# Substitutions in a minibinder against D-alanine–D-alanine ligase

Target, bacterial D-alanine–D-alanine ligase: MDFPVIVKPCCGDSSVGVCIAHNQQEYKAALMEAFSYENQVVVEQFITGREFSVAVVDGKAYPVVEIAPLEGFYDYKNKYSAGSCVETCPADLSASLTKEMQMYAEKGYEALNLQAYARLDFLMEEDGSMYCLEANTLPGMTPTSLIPQEARVIGMNYPQLCEKLIEVSLKKYQ

Starting binder: MSRRERLSEEAKRLARRLSPESMAELLQFLGGPEPSREEFERFLREILEKIDEEGDEELSADLREFFEIIRR

Predicted structure:
């Protein structure tokens, strides 16, 4: 088994009982912790890198958001806990990396035949390699959610964004 | 005023008034597969019931107008 690994309760939807194990000894402890919550446990490779989100609205990528642990803390529990991350928009990326990620988001949107709008999530490794982790067609839409943050960077307030999202969603009814 | 213009005006009104929760529900409905007549009427009834419980009669009227335009 290649370390580090993430050990978590199978049906957990938060950071509760989630541990990162760097060796066999920590792995045994992490299993005991996860099993204290559920009868089934998931073990997966811990992949390191910077995490990002890109909205694609009607085929056009919005500014990139970076999602990082709170300043001074780097552990996996913070990534799963609400309010334990810093969301930075626009992400601190060079113009070329930003455009590359946005291009991948638009291509992923097109390849998946997505409609209206979606949130595409990325991981970027230290060498600049980018991986699309998922596409979410039901992203959170509170005023502090990721897509509204991206919209504000391009000068759209929350009502203007919502109007836009309604309009692009109505195309199938026209 | 054209159907498109009427929809745009109603979208503006809804965008200013809907709670984030109701907006998310509306966007999820609009973004999904085209609904059957029964699915359309069920969604409309359910979202109006929620808004009626909040007592916002102007919003309820705006939402009814929005869906009336779409229904045509």
């Amino acid at each position: 088994m290649d370390f580090p690994v993430i050990v978590k309760p199978c049906c957990g939807d938060s950071s509760v009982g989630v541990c990162i194990a760097h060796n066999q000894q920590e792995y045994k402890a992490a299993l005991m912790e996860a099993f204290s919550y559920e009868n089934q446990v998931v073990v997966e490779q811990f992949i390191t890198g910077r995490e990002f989100s890109v909205a694609v609205v009607d085929g056009k990528a919005y500014p990139v958001v970076e999602i990082a642990p709170l300043e001074g803390f780097y552990d996996y529990k913070n990534k799963y806990s609400a309010g334990s991350c810093v969301e930075t928009c626009p992400a601190d990326l060079s113009a070329s990396l930003t455009k590359e990620m946005q291009m991948y988001a638009e291509k992923g949107y097109e390849a998946l035949n997505l409609q209206a709008y979606a949130r595409l999530d990325f991981l970027m490794e230290e060498d600049g390699s980018m991986y699309c982790l998922e596409a979410n067609t039901l992203p959170g839409m509170t005023p502090t959610s990721l897509i509204p943050q991206e919209a504000r960077v391009i000068g759209m307030n929350y009502p203007q964004l919502c109007e836009k999202l309604i309009e692009v969603s109505l195309k199938k009814y026209q | 005023m054209s159907r498109r213009e009427r929809l745009s005006e109603e979208a503006k009104r809804l965008a200013r008034r809907l709670s984030p929760e109701s907006m998310a529900e509306l966007l999820q409905f609009l973004g999904g597969p085209e609904p059957s007549r029964e699915e359309f009427e069920r969604f409309l009834r359910e979202i109006l019931e929620k808004i009626d419980e909040e007592g916002d009669e102007e919003l309820s009227a705006d939402l009814r107008e929005f869906f009336e335009i779409i229904r045509r």

Nothing was measured in the laboratory: every structure and every effect described here came from computational prediction.

## Helix 2 and its neighbours

Round 1 introduced Gly31→Ala in binder helix 2, where glycine only grazed target Ser169 and Lys172. The substitution was predicted to be beneficial and was carried into the parent, the best design so far. Alanine rested against target Tyr117, and probably also steadied the helix better than flexible glycine.

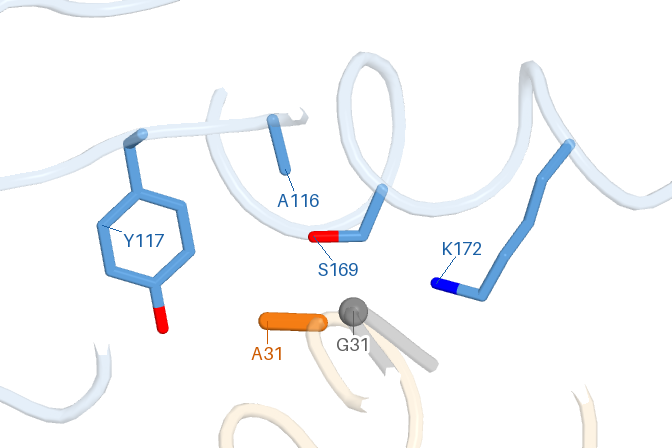
Gly31→Ala near target Tyr117, Ser169 and Lys172, with the old side chain gray, the new one orange and target residues blue. Here and below, any dashes link polar atoms that lie close in one sampled model; a bond that most other predictions lack is treated as absent in the text.

Round 2 tested Leu30→Arg. This helix 2 leucine lay against target Ile166, and its backbone hydrogen-bonded to target Lys172. The prediction was strongly deleterious, and the parent stood. The variant could not be placed reliably on the target, plausibly because a charged group was a poor match for this hydrophobic site.

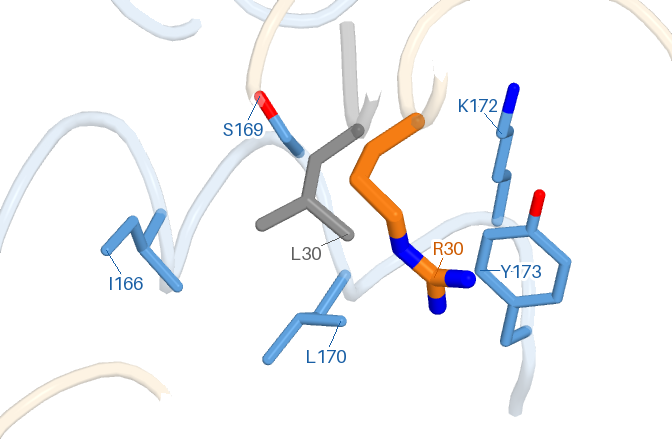
Leu30→Arg with target Ile166, Ser169, Leu170, Lys172 and Tyr173.

Round 3 combined Pro20→Leu + Leu30→Lys + Phe66→Tyr. On the target, Pro20 touched Pro143, Leu30 touched Ile166, and Phe66, from helix 4, covered Ile166 and Leu170. The set was predicted to be highly deleterious and was dropped. No dependable binding arrangement emerged. Lysine may have repeated arginine's mismatch, although the three effects could not be separated.

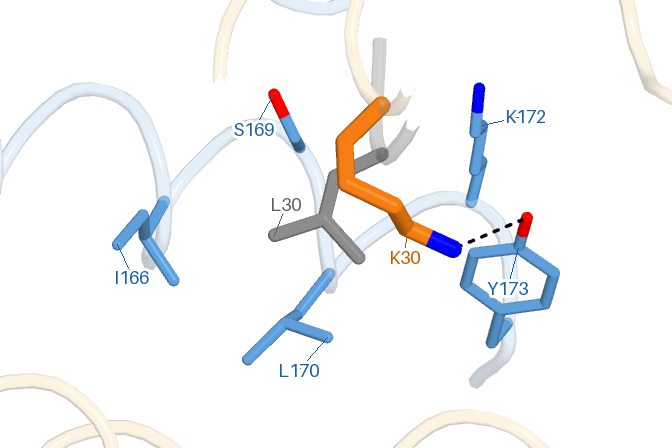
Leu30→Lys with target Ile166, Leu170 and Lys172.

In round 4, Lys12→Arg + Met23→Gln + Leu30→Val replaced a helix 1 lysine lying against target Glu163 and two helix 2 residues touching target Ile166, with Met23 also reaching Cys162. A large deleterious effect was predicted, so none was kept. Arg12 formed salt bridges with target Glu163 and Glu167, but Gln23 shifted to Pro159 and Cys162, and Val30 to Ser169 and Leu170. Binder Phe66 also left Ile166, suggesting that lost hydrophobic coverage outweighed the new charge pairs.

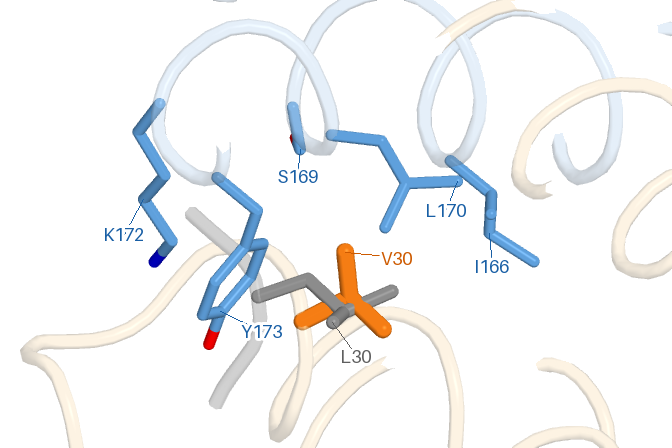
Leu30→Val with target Ile166, Ser169 and Leu170.

Ala24→Gln, in round 5, changed a helix 2 residue with no consistent target contact. It was predicted to be beneficial and joined the parent. Glutamine lay against target Met141 and hydrogen-bonded to its backbone, its length and amide apparently suiting a loop that alanine could not reach.

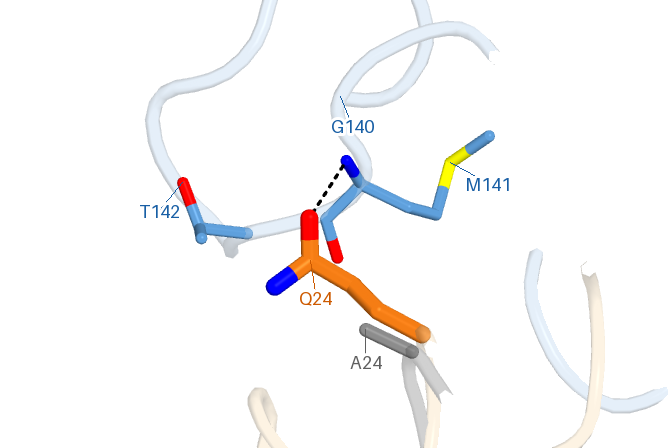
Ala24→Gln beside target Gly140, Met141 and Thr142.

## The face of the target's last helix

Round 6 made Ile70→Phe in binder helix 4, where isoleucine contacted target Leu170 and Tyr173. This was predicted to be deleterious and was discarded. Phenylalanine kept both partners, while binder Glu34 gained target Tyr173 and binder Ala15 lost target Cys162. The bulkier ring may have nudged the binder, but the contacts offered no clear explanation.

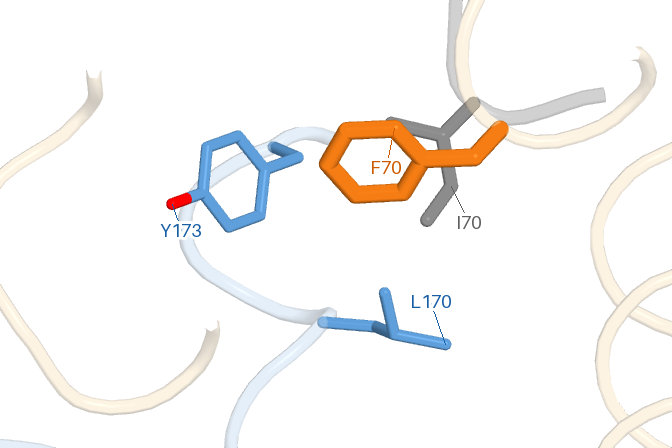
Ile70→Phe with target Leu170 and Tyr173.

Leu30→Thr followed in round 7, replacing the leucine that rested on target Ile166. The predicted effect was severely deleterious, and leucine stayed. Threonine preserved the backbone hydrogen bond to target Lys172 but lost Ile166, and a new salt bridge from binder Lys12 to target Glu163 did not compensate. Position 30 seemed to need both nonpolar character and reach.

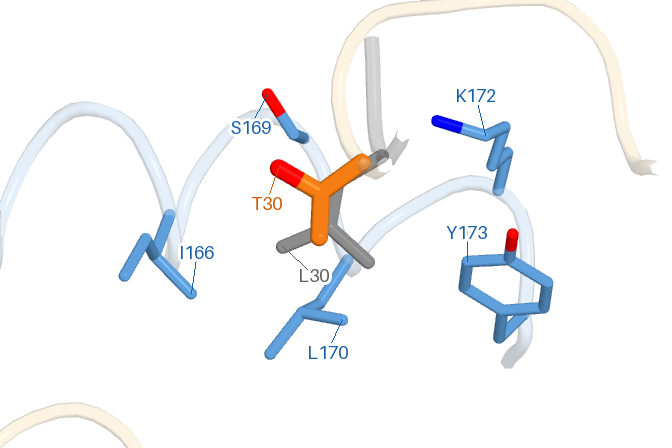
Leu30→Thr with target Ile166, Leu170 and Lys172.

In round 8, Lys12→Glu reversed the charge of the binder residue lying against target Glu163. It was predicted to be neutral, leaving the parent unchanged. Glutamate still touched Glu163 despite their like charges, which implied that charge at this position mattered little.

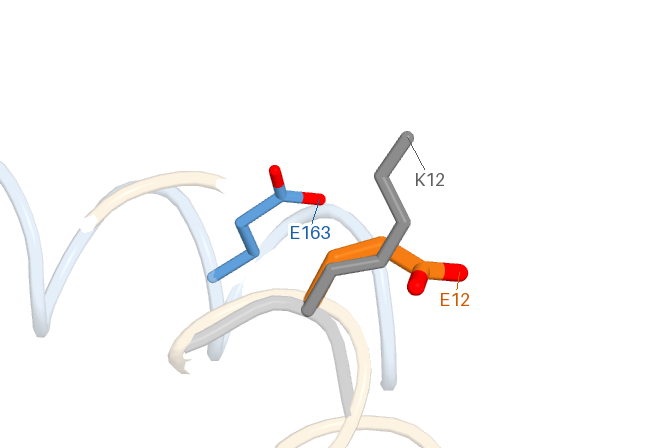
Lys12→Glu beside target Glu163.

Round 9 brought together Met23→Arg + Pro33→Glu + Phe66→Ile. On the target, Met23 contacted Cys162 and Ile166, Phe66 contacted Ile166 and Leu170, and the loop residue Pro33 brushed Lys172. The combination was predicted to be strongly deleterious and was set aside. Its position on the target was uncertain. Charging one partner of Ile166 while shrinking another was a plausible cause, though neither change was tested alone.

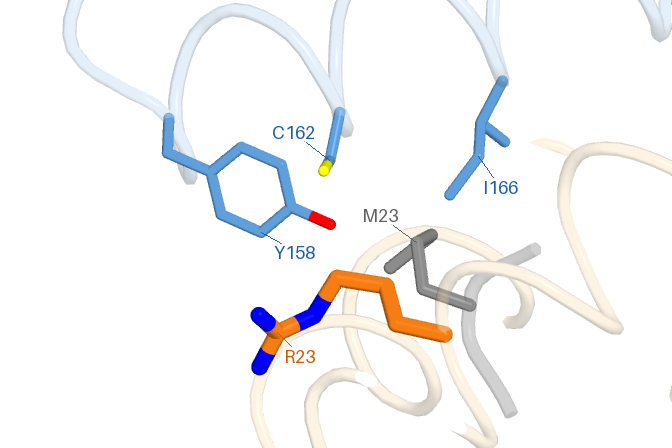
Met23→Arg with target Tyr158, Cys162 and Ile166.

Round 10 examined Ser8→Asp, at a helix 1 serine in marginal contact with target Glu163 and Glu167. The outcome was predicted to be neutral, and serine was retained. Aspartate only skimmed Glu163, and binder Ala15 lost target Cys162. The added charge probably stayed exposed to solvent, where it would cost little.

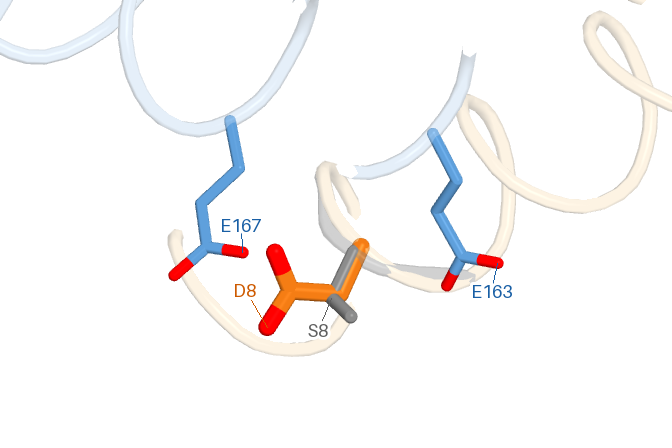
Ser8→Asp near target Glu163 and Glu167.

Round 11 applied Ala15→Ser + Arg16→Tyr + Leu27→Lys. In helix 1, Ala15 touched target Cys162 and Glu163, and Arg16 grazed Pro159; in helix 2, Leu27 nestled among target Met141, Leu165 and Ile166. Predicted to be highly deleterious, the set was not adopted. No trustworthy complex was obtained. Lysine among three hydrophobic residues was the likeliest culprit, although the other substitutions may have contributed.

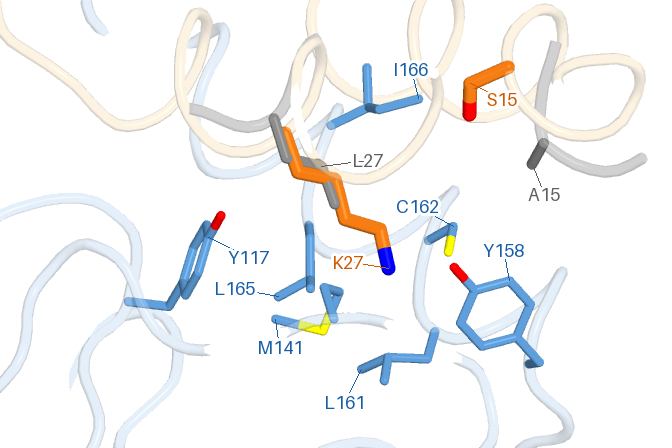
Leu27→Lys + Ala15→Ser, overlaid on the parent's pose, with target Met141, Cys162, Leu165 and Ile166.

## The binder's loops and the rim of the interface

Round 12 comprised Lys12→Arg + Leu18→Met + Glu34→Leu. Lys12 lay against target Glu163, while of the two loop residues, Leu18 had no lasting target contact and Glu34 brushed target Lys172 and Tyr173. The trio was predicted to be beneficial and became the new parent. Arg12 formed a salt bridge with Glu163, Met18 still had no steady partner, and Leu34 settled against Lys172 and Tyr173, with binder Leu30 also reaching that tyrosine. Fuller nonpolar coverage of its ring may have helped, but no substitution could be credited individually.

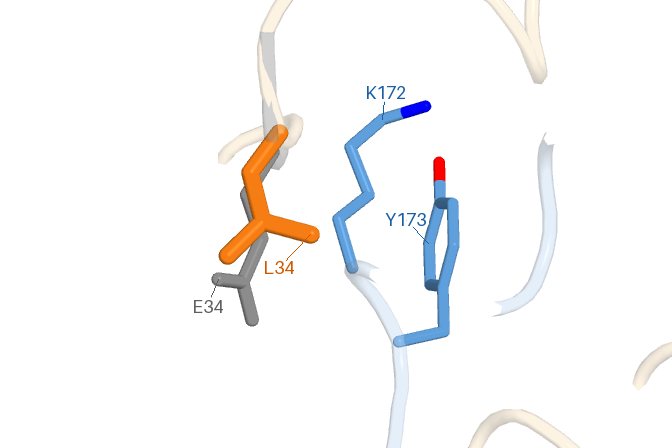
Glu34→Leu with target Lys172 and Tyr173.

In round 13, Leu34→Tyr enlarged the binder residue resting on target Lys172 and Tyr173. A neutral effect was predicted, so leucine remained. Tyrosine held the same partners, although binder Leu30 lost Tyr173. Either an aliphatic or an aromatic side chain seemed able to cover this surface.

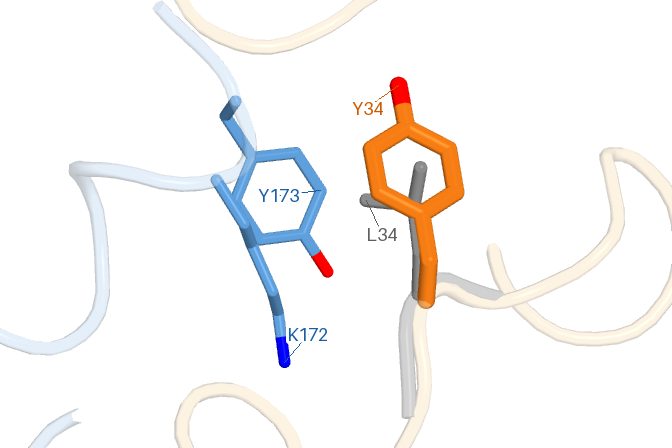
Leu34→Tyr with target Lys172 and Tyr173.

Round 14 tested Arg12→His, replacing the arginine that was salt-bridged to target Glu163. This was predicted to be neutral and was not carried forward. Histidine hydrogen-bonded to Glu163, while binder Arg16 took up a salt bridge to it and touched target Pro159. The neighbour may have compensated, or the original bridge may have contributed little.

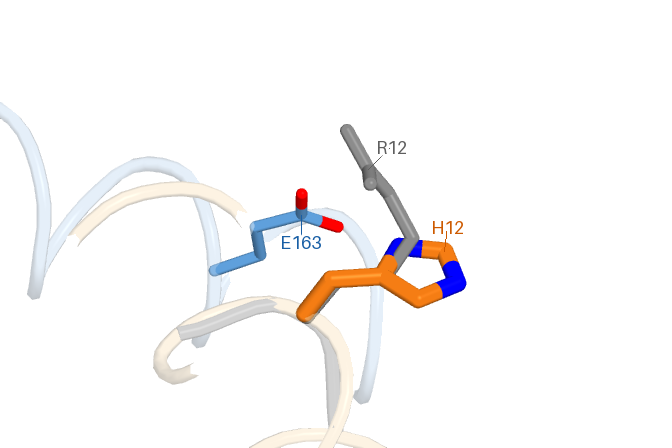
Arg12→His beside target Glu163.

Ala31→Pro, in round 15, altered the helix 2 alanine touching target Tyr117. The prediction was deleterious, and alanine was kept. Proline retained Tyr117 and added target Ser169 and a backbone hydrogen bond to Lys172, but binder Gln24 no longer lay against target Met141. Lacking a backbone amide hydrogen, proline may have distorted the helix enough to outweigh the extra contacts.

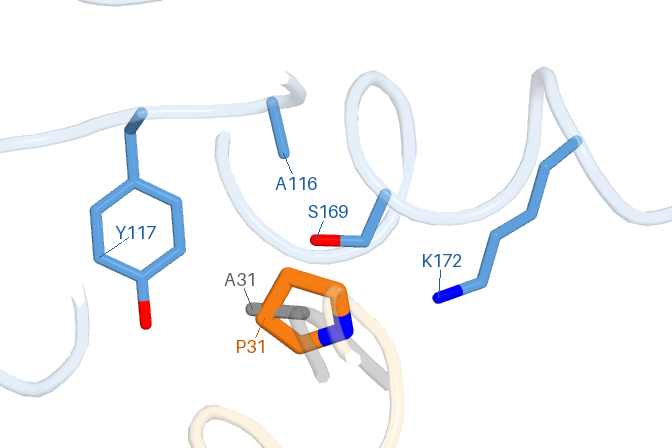
Ala31→Pro with target Tyr117, Ser169 and Lys172.

Round 16 introduced Ser8→His + Ala15→Ile + Gln28→Phe. On the target, Ser8 now hydrogen-bonded to Glu167, Ala15 touched Pro159, Cys162 and Glu163, and Gln28 of helix 2 lay against Leu138. Together they were predicted to be neutral, and the parent stood. His8 touched Glu167 without the hydrogen bond, Ile15 additionally reached Ile166, and Phe28 added Pro139, while binder Met23 lost Ile166. Gains and losses may have cancelled.

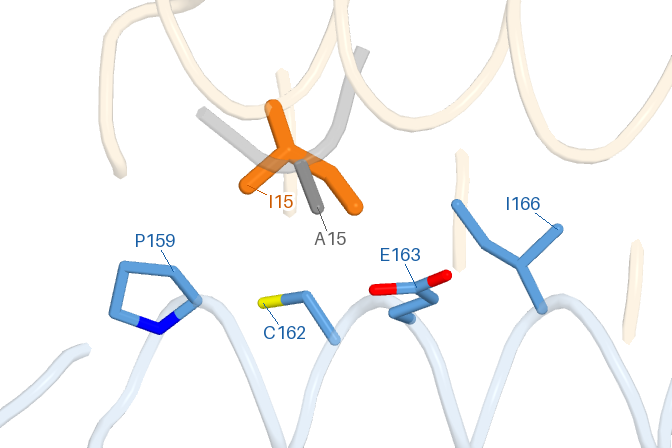
Ala15→Ile with target Pro159, Cys162, Glu163 and Ile166.

In round 17, Ala31→Lys lengthened the binder side chain facing target Tyr117. The effect was predicted to be neutral, so the parent kept alanine. Lysine extended along target Tyr117, Thr137 and Leu138, hydrogen-bonding to the backbones of Gln115, Tyr117 and Thr137, while its own backbone bonded to Lys172. Lysine suits a helix, as alanine does, but the cost of immobilising and desolvating it may have offset these contacts.

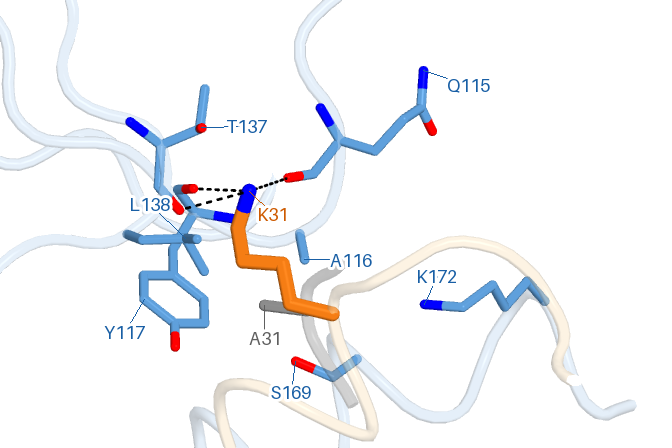
Ala31→Lys with target Gln115, Tyr117, Thr137, Leu138 and Lys172.

Round 18 combined Ser8→Tyr + Arg12→Lys + Leu30→His. On the target, Ser8 hydrogen-bonded to Glu167, Arg12 paired with Glu163, and Leu30 touched Ile166 and Tyr173 while bonding through its backbone to Lys172. The set was predicted to be severely deleterious and was rejected. The variant had no reliably modelled position. Histidine was the main suspect, since every variant lacking Leu30 fared poorly, though its effect was not isolated.

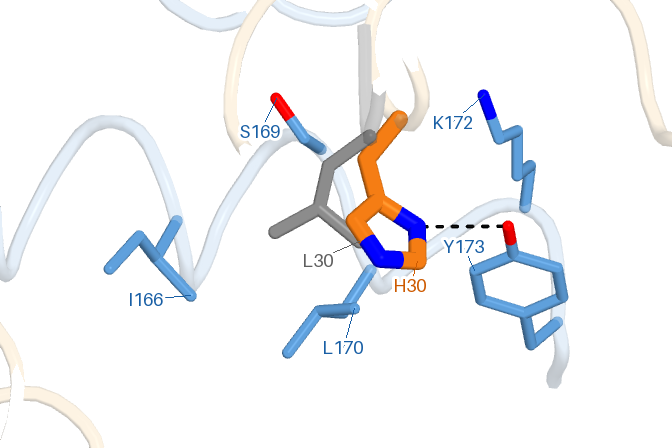
Leu30→His with target Ile166, Leu170, Lys172 and Tyr173.

## The complex as a whole

The best design was the round 12 variant, carrying Lys12→Arg + Leu18→Met + Ala24→Gln + Gly31→Ala + Glu34→Leu. It was predicted to be far better than the starting binder, with a confidently modelled interface.

Final binder: MSRRERLSEEARRLARRMSPESMQELLQFLAGPLPSREEFERFLREILEKIDEEGDEELSADLREFFEIIRR

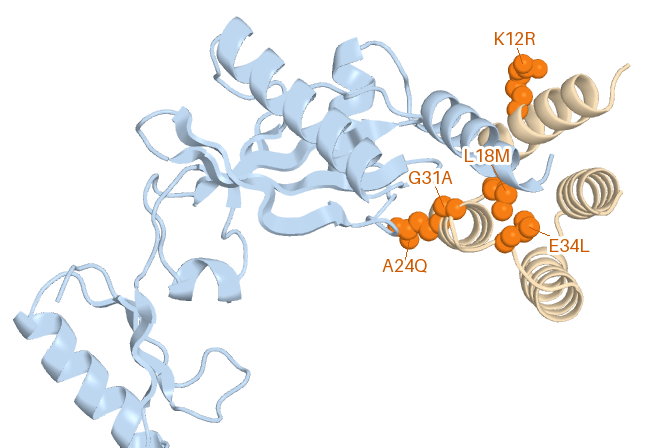
The final complex, with the target pale blue, the binder pale orange and the side chains that differ from the start as orange spheres.

The predictions favored a binder that covered the hydrophobic face around target Ile166, Leu170 and Tyr173, using binder Met23, Leu27, Leu30, Phe66 and Ile70. The evidence was firmest for leucine at position 30, and isoleucine was preferred to phenylalanine at 70. Support for nonpolar residues at 23, 27 and 66 came only from their contacts and from combined substitutions.

Around this core, the predictions favored glutamine at binder position 24 to reach the target Met141 backbone, and a helix-forming residue at 31 beside target Tyr117, where alanine sufficed. Leucine or tyrosine served equally at 34, against target Lys172 and Tyr173. Binder positions 8 and 12, facing the target's glutamates, tolerated varied polar and charged side chains. The changes to avoid were polar, charged or shorter side chains in the hydrophobic core, an aromatic ring at 70, and proline or glycine at 31.